# Side-chain changes at a nanobody interface with a cyclophilin-like domain

The nanobody covered a surface of a cyclophilin-like domain-containing protein made of β-strands and adjoining loops, where aromatic side chains lay among charged and polar ones.

Target sequence: MSLALIINGTTLHVTLANNSSAEELKKKLSSGNVTINMKDYSNFEKVGDLGFSLPTNDEDIHTDFGDLILYEGHYFVIYYDKNHWNFTKIGKIQNISQNELKKLLGSGNVTVTLKLGSN

Starting nanobody: QVQLQESGGGLVQAGGSLRLSCTTSGFDIEEYTMSWFRQAPGEEREFVGRILTGFDDTRYADSVKGRFTISRDNAKNTFYLQMNSLKTEDTAVYYCAASPGLGPYGYWGQGTQVTVSS

Computed backbone of the complex, before any changes:
């Protein structure tokens, strides 16, 4: 099962992590799409509040572009460059380059939508 | 250049209060995660609390929850830790720390000693 991440009308495919955090996110999305208002919190990440909590599976993680992270159970994080901290992996955006992802996310704030993958 | 300087430490009796300050320069604290850590002699450095400044969202270690409060004054570029109902186990050197994103903390102050007597 996969997710779709929609940014500025572009649909990106996400491969989910195999953990309880990703499983519960999937269940939440069965009840409807989730729209997240995200801030550029640094030069490597967009951060937004899910509006609900998920179980955490925190590990020492080195992120790179396309990584989707759960921080502290309710922050959704899209990485477009490297970071390293105690995070829960949610999934990875597929079939996109770093430059394409950065361009799509833009500078500053961005609104994204999570939904279940159609297939 | 990012700099942090703690102040406000001292000796206080158990049950008392202290307010620590962390004066910052070289960055806009609204773009950073700001945290307090503490270290007692012979112990590892321990998380006390943090604010995700861009979200105005605070979180505390269980050992201090309900007794300690983080606040800030953006005009003074200053970050605070209000410590109430102090206990002898709160005795430590307290550090403020800053991260440009969601950890790790790359910027640290030199620390301020808090001693709680019984």
């Amino acid at each position: 099962m996969s997710l779709a991440l929609i940014i500025n009308g572009t649909t990106l495919h996400v491969t989910l992590a195999n953990n309880s955090s990703a499983e519960e996110l999937k269940k939440k999305l069965s009840s409807g799409n989730v729209t997240i208002n995200m801030k550029d919190y640094s030069n490597f990440e967009k951060v937004g509040d899910l509006g609900f909590s998920l179980p955490t599976n925190d590990e020492d993680i080195h992120t790179d572009f396309g990584d989707l992270i759960l921080y502290e159970g309710h922050y959704f994080v899209i990485y477009y460059d490297k970071n390293h901290w105690n995070f829960t992996k949610i999934g990875k955006i597929q079939n996109i380059s770093q430059n394409e992802l950065k361009k799509l996310l833009g500078s500053g704030n961005v609104t994204v939508t999570l939904k279940l993958g159609s297939n | 250049q990012v700099q942090l300087q703690e102040s406000g430490g001292g000796l206080v009796q158990a049950g008392g209060s202290l307010r620590l300050s962390c004066t910052t320069s070289g960055f806009d604290i609204e773009e950073y995660t700001m945290s307090w850590f503490r270290q007692a002699p012979g112990e590892e450095r321990e998380f006390v609390g943090r604010i995700l400044t861009g979200f105005d969202d605070t979180r505390y270690a269980d050992s201090v929850k309900g007794r300690f409060t983080i606040s800030r004054d953006n005009a003074k570029n200053t970050f605070y830790l209000q410590m109430n109902s102090l206990k002898t186990e709160d005795t430590a050197v307290y550090y403020c720390a800053a991260s440009p994103g969601l950890g790790p903390y790359g910027y640290w102050g030199q620390g301020t000693q808090v001693t709680v007597s019984s």

All structures and shifts in binding were predicted computationally, and none was confirmed by measurement. Numbering is sequential along each chain and follows no antibody scheme.

The binder's CDR1 met the target at Y41, CDR2 spanned target K39, Y41, V47, Y71, E72 and Y75, and CDR3 reached across to target E45, N83 and W85. Each variant was compared with the parent, the best design at that point, and its changes were carried forward only where stated.

## F55→V

Binder F55, in CDR2, lay against target K39, Y41, V47 and Y75. F55→V seemed to diminish predicted affinity. Valine only grazed K39, and binder Y32 and T53 lost their backbone hydrogen bonds to target Y41. The ring probably both covered this patch and steadied the neighboring backbone.

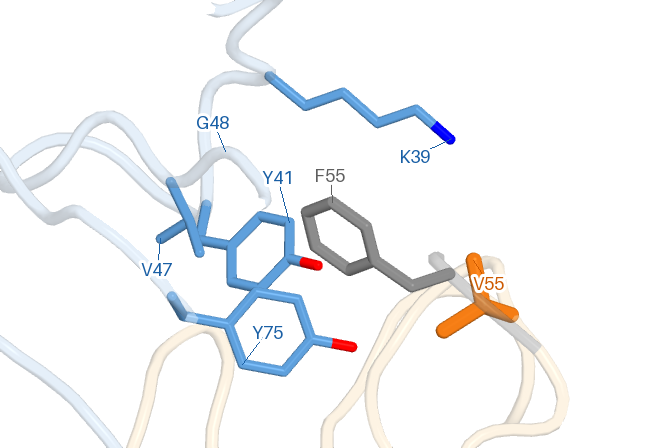
F55→V with target K39, Y41, V47 and Y75, showing the old side chain in gray, the new in orange and target residues in blue. Throughout, dashed lines are the polar contacts of just the one model drawn; the discussion ignores those that don't recur across predictions.

## L52→M, P100→E and P104→T

Binder L52 rested on target Y71 and Y75, while in CDR3, P100 brushed target S42 and P104 sat on target W85. Modelling indicated that L52→M, P100→E and P104→T together weakened the interface. Methionine kept both tyrosine contacts, glutamate skimmed S42 and F44, and threonine only brushed N83, H84 and W85. Losing the fit of proline against tryptophan was a plausible cause, though not an isolated one.

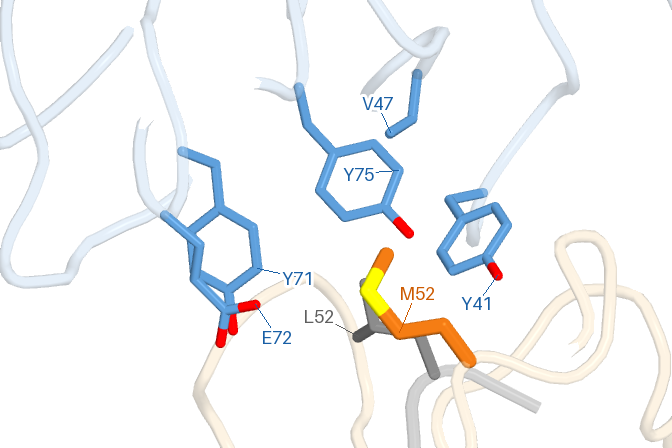
L52→M with target Y41, Y71 and Y75.

## R50→N, G103→L and Y105→D

Binder R50 formed a salt bridge with target E72, G103 made a backbone hydrogen bond to target N83, and Y105 leaned on target W85. Applied together, R50→N, G103→L and Y105→D were predicted to be highly detrimental to binding. Leucine settled against target F44 and N83, but neither N50 nor D105 kept a lasting contact. The new packing apparently could not offset a lost charge pair and aromatic contact.

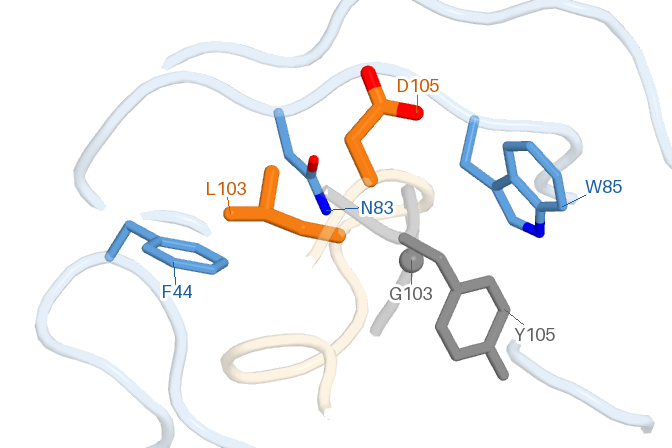
G103→L and Y105→D with target F44, N83 and W85.

## L52→V

Binder L52, in CDR2, contacted target Y71 and Y75. Relative to the parent, L52→V seemed to disfavor complex formation in the model. Valine met Y41 and Y75 but lost Y71, and binder Y105 came away from target W85. The shorter, β-branched side chain probably fitted the tyrosine cluster less well.

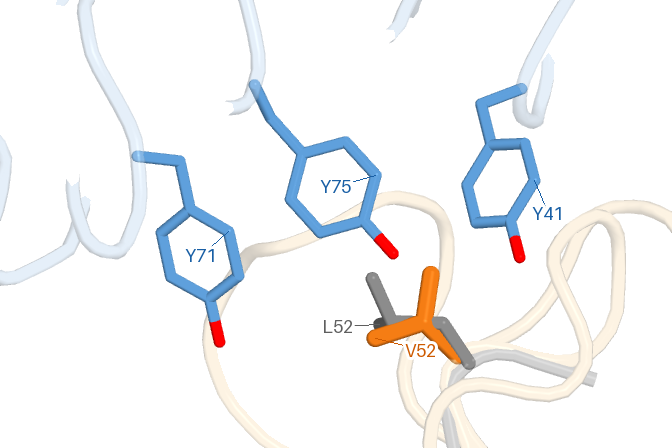
L52→V with target Y41, Y71 and Y75.

## E31→D

Binder E31, in CDR1, made only glancing contact with target Y41. Judged against the parent, the E31→D variant's predicted hold on the target was firmer, and it became the parent. Aspartate, with the same charge on a shorter side chain, touched Y41 just as lightly, so the contacts did not explain the gain.

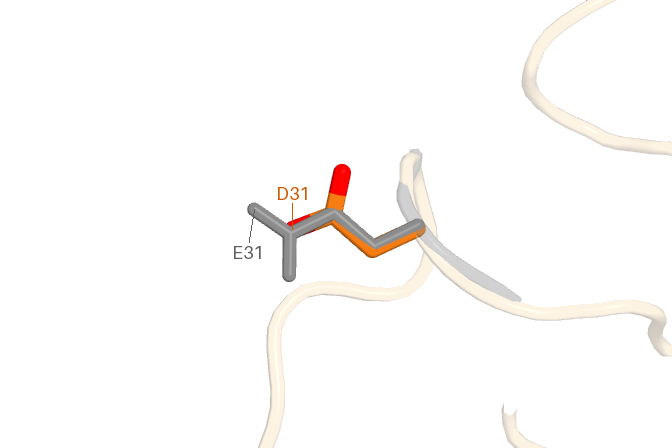
E31→D, with no target residue close enough to be drawn.

## M34→I

Binder M34, in CDR1, had no persistent contact with the target. Once M34→I was made, the modelled interaction was about the same, and the parent was retained. Isoleucine also stayed off the interface, consistent with a conservative hydrophobic exchange, although binder D31 now rested against target S42.

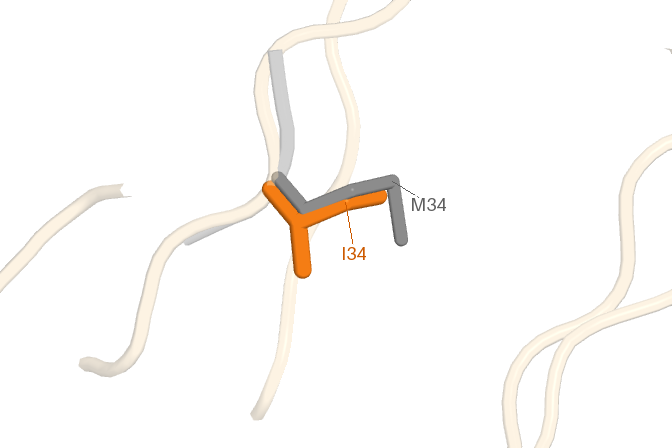
M34→I, with no target residue near enough to show.

## R59→K, L102→K and Y105→V

Binder R59 paired with target E72, and Y105 lay on target W85. Binder L102 nestled among target Y41, E45, V47, Y71, V77 and F87, with backbone hydrogen bonds to E45 and N83. R59→K, L102→K and Y105→V together seemed to lower computed affinity.

K102 kept those bonds and formed a salt bridge with E45, but lost Y41 and V77. K59 scarcely reached E72, V105 left W85, and binder Y32 and T53 lost their bonds to Y41. The new charge pair was probably too little to repay these scattered losses.

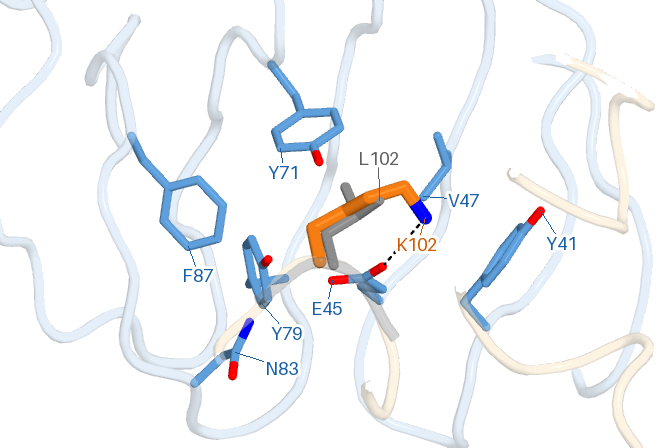
L102→K with target Y41, E45, V47, Y71 and F87.

## T53→E, R59→W and L102→W

Binder T53 made a backbone hydrogen bond to target Y41, R59 paired with target E72, and L102 filled its largely hydrophobic site. The model indicated that T53→E, R59→W and L102→W greatly weakened the interface. No reliable bound arrangement emerged. Tryptophan may have crowded the leucine site and could not replace arginine's charge, but the effects were inseparable.

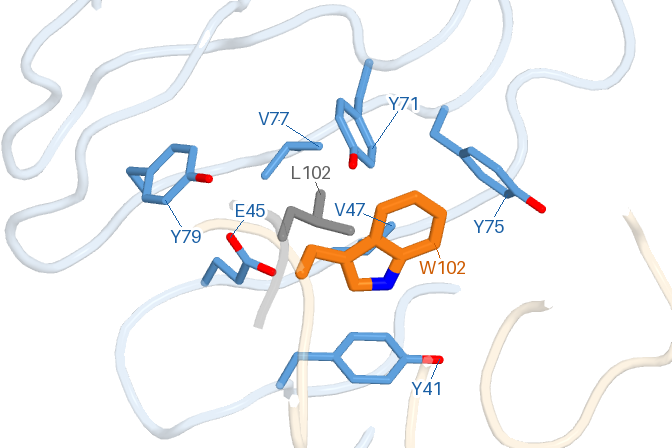
L102→W with target Y41, E45, V47, Y71 and V77.

## D31→Y

Binder D31 only grazed target Y41. Applied to this parent, D31→Y was predicted to be neutral for binding and was not kept. Tyrosine brushed target D40 and Y41, while binder Y105 lost its packing against target W85. The added ring apparently found little to cover at this edge.

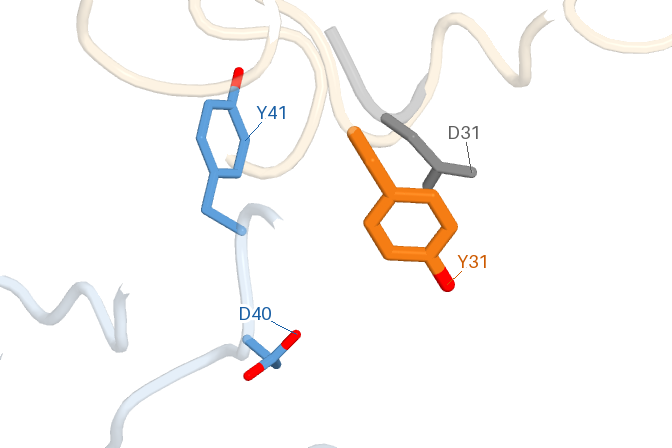
D31→Y with target D40 and Y41.

## L52→G

Binder L52 lay against the rings of target Y71 and Y75. Relative to the parent, L52→G was predicted to strongly disfavor complex formation. The nanobody could not be placed with confidence. Removing the side chain probably left a gap beside the tyrosines and made CDR2 more flexible.

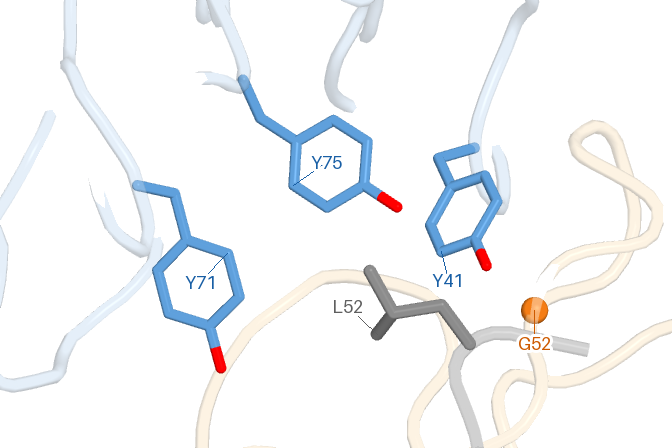
L52→G with target Y41, Y71 and Y75.

## G103→V

In this parent, binder G103 in CDR3 lightly touched target W85. The G103→V variant's computed hold on the target was looser. Valine pressed against W85 and binder L102 gained a backbone hydrogen bond to target Y71, but binder G54 lost its bond to target K39. A branched residue may have strained a turn that suited glycine.

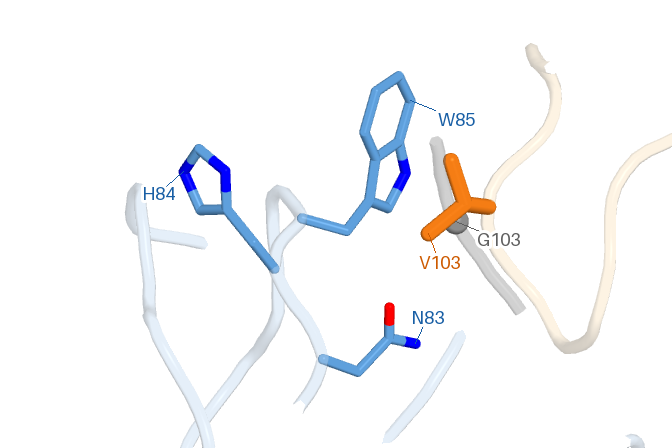
G103→V with target N83, H84 and W85.

## M34→I, P100→E and G106→D

Binder P100 shared a backbone hydrogen bond with target S42, whereas M34 and G106 made no lasting contact. Once M34→I, P100→E and G106→D were made, the predicted interaction was strengthened, and all three entered the parent. E100 kept the S42 bond, and I34 and D106 stayed off the target, leaving the gain unexplained by contacts. Since M34→I alone had been neutral, an effect on CDR3 conformation was possible, but no single change could be credited.

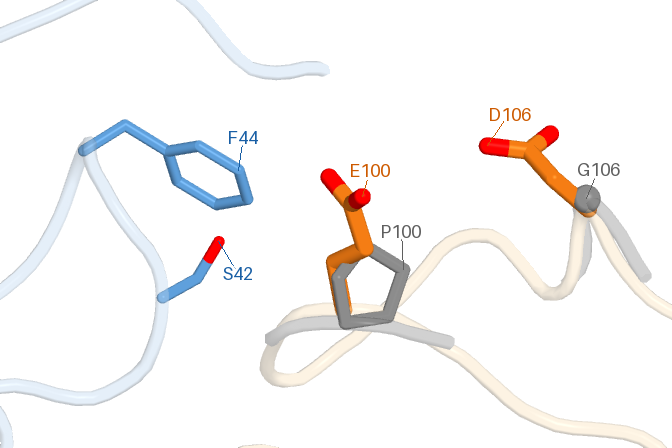
P100→E and G106→D with target S42 and F44.

## G103→S

Binder G103 now made a backbone hydrogen bond to target N83. G103→S seemed to leave predicted affinity intact, and glycine was retained. Serine skimmed target F44, N83, H84 and W85. Binder D31 and E100 gained contacts with target S42, perhaps balancing those lost by binder L102 and Y105. The loop apparently accepted a small side chain more readily than valine.

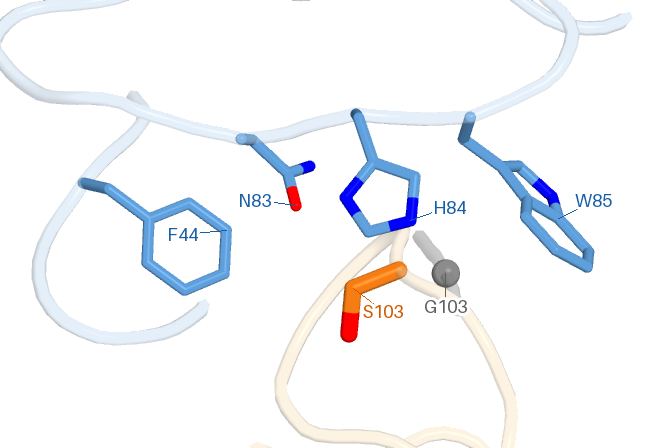
G103→S with target F44, N83, H84 and W85.

## D31→E

Binder D31 lay at the fringe of target D40, Y41 and S42. According to the model, D31→E left the interface about as strong, and aspartate stayed. Glutamate brought its charge near the similarly charged D40, while binder E100 gained packing against S42. The earlier advantage of aspartate thus seemed to depend on the surrounding sequence.

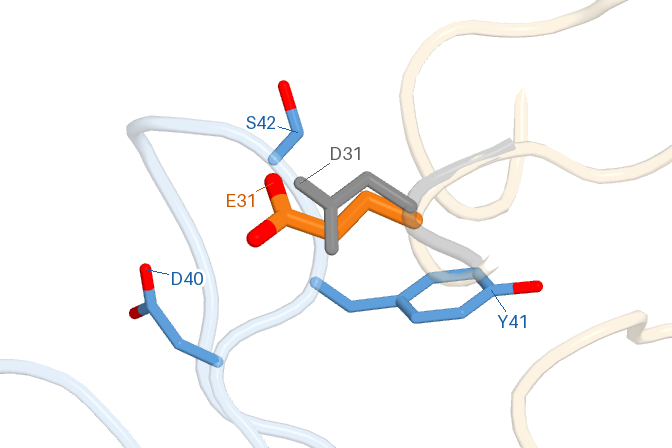
D31→E with target D40, Y41 and S42.

## D31→M, T33→F and R50→N

Binder D31 brushed the same target edge, T33 hydrogen-bonded to target Y41, and R50 paired with target E72. In combination, D31→M, T33→F and R50→N were predicted to be severely detrimental to binding. No dependable complex was obtained. Phenylalanine lacks threonine's hydroxyl and asparagine lacks arginine's charge, so both polar links were probably lost. Both variants carrying R50→N fared much worse, although neither tested it alone.

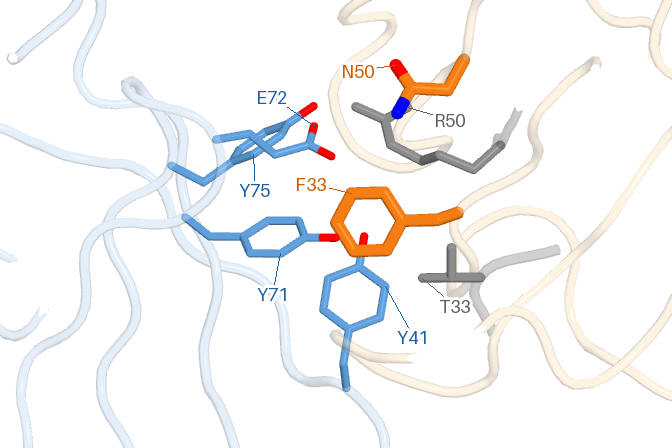
T33→F and R50→N with target Y41, Y71, E72 and Y75.

## Y105→P

Binder Y105, in CDR3, rested on target W85. Relative to the parent, Y105→P was predicted to favor complex formation, and it was carried forward. Proline kept the W85 contact, and binder D31 and E100 gained hydrogen bonds to target S42, although binder L102 and G103 gave up some contacts. Proline may have stiffened the loop while still offering the tryptophan a nonpolar ring.

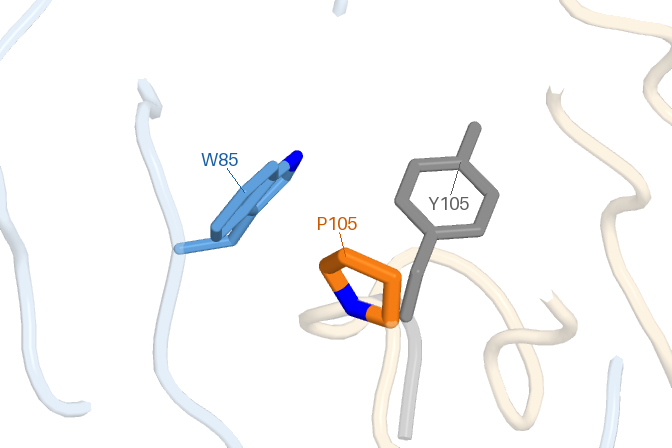
Y105→P with target W85.

## L52→I

Binder L52 now touched target Y41, Y71 and Y75. Judged against the parent, the L52→I variant's modelled hold was looser. Isoleucine kept Y41 and Y75 but, like valine, lost Y71, and binder F55 came away from Y41. Because leucine and isoleucine are isomers, the position of the branch probably mattered more than size.

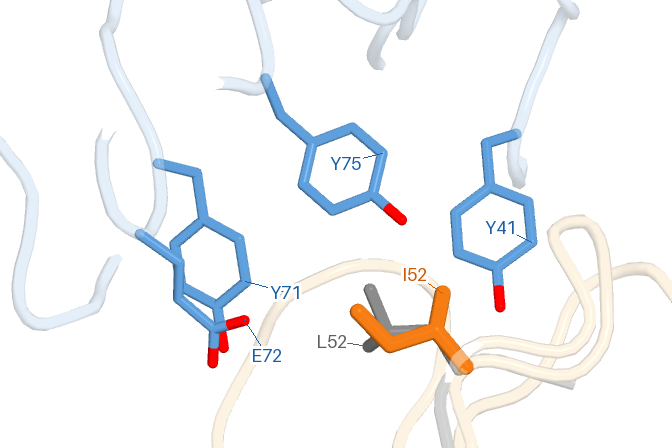
L52→I with target Y41, Y71, E72 and Y75.

## E31→D, M34→I, P100→E, Y105→P and G106→D combined

The best design carried these five changes. Its predicted binding was far better than that of the start, and its interface was modelled with confidence.

Final nanobody: QVQLQESGGGLVQAGGSLRLSCTTSGFDIEDYTISWFRQAPGEEREFVGRILTGFDDTRYADSVKGRFTISRDNAKNTFYLQMNSLKTEDTAVYYCAASEGLGPPDYWGQGTQVTVSS

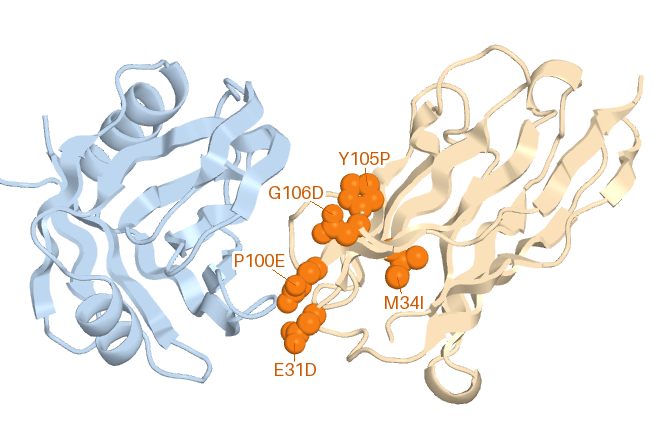
The final complex, with the target in pale blue, the binder in pale orange and side chains that differ from the start as orange spheres.

The predictions favored close nonpolar fits to the target's aromatic surface. In the binder's CDR2, this meant leucine at 52 against the target tyrosines and phenylalanine at 55. Glycine, valine or isoleucine at 52, and valine at 55, were unfavorable. In CDR3, the preferred pattern was leucine at 102, a small residue at 103, and prolines at 104 and 105 against target W85.

Around this core, the models favored binder R50 and R59 opposite target E72, with hydrogen bonds to target Y41 and S42. Binder position 31 tolerated varied side chains, and 34 accepted methionine or isoleucine. Variants that removed either arginine, replaced P104, or put charge or bulk at 102 were predicted to bind less well, although that evidence came only from combined changes.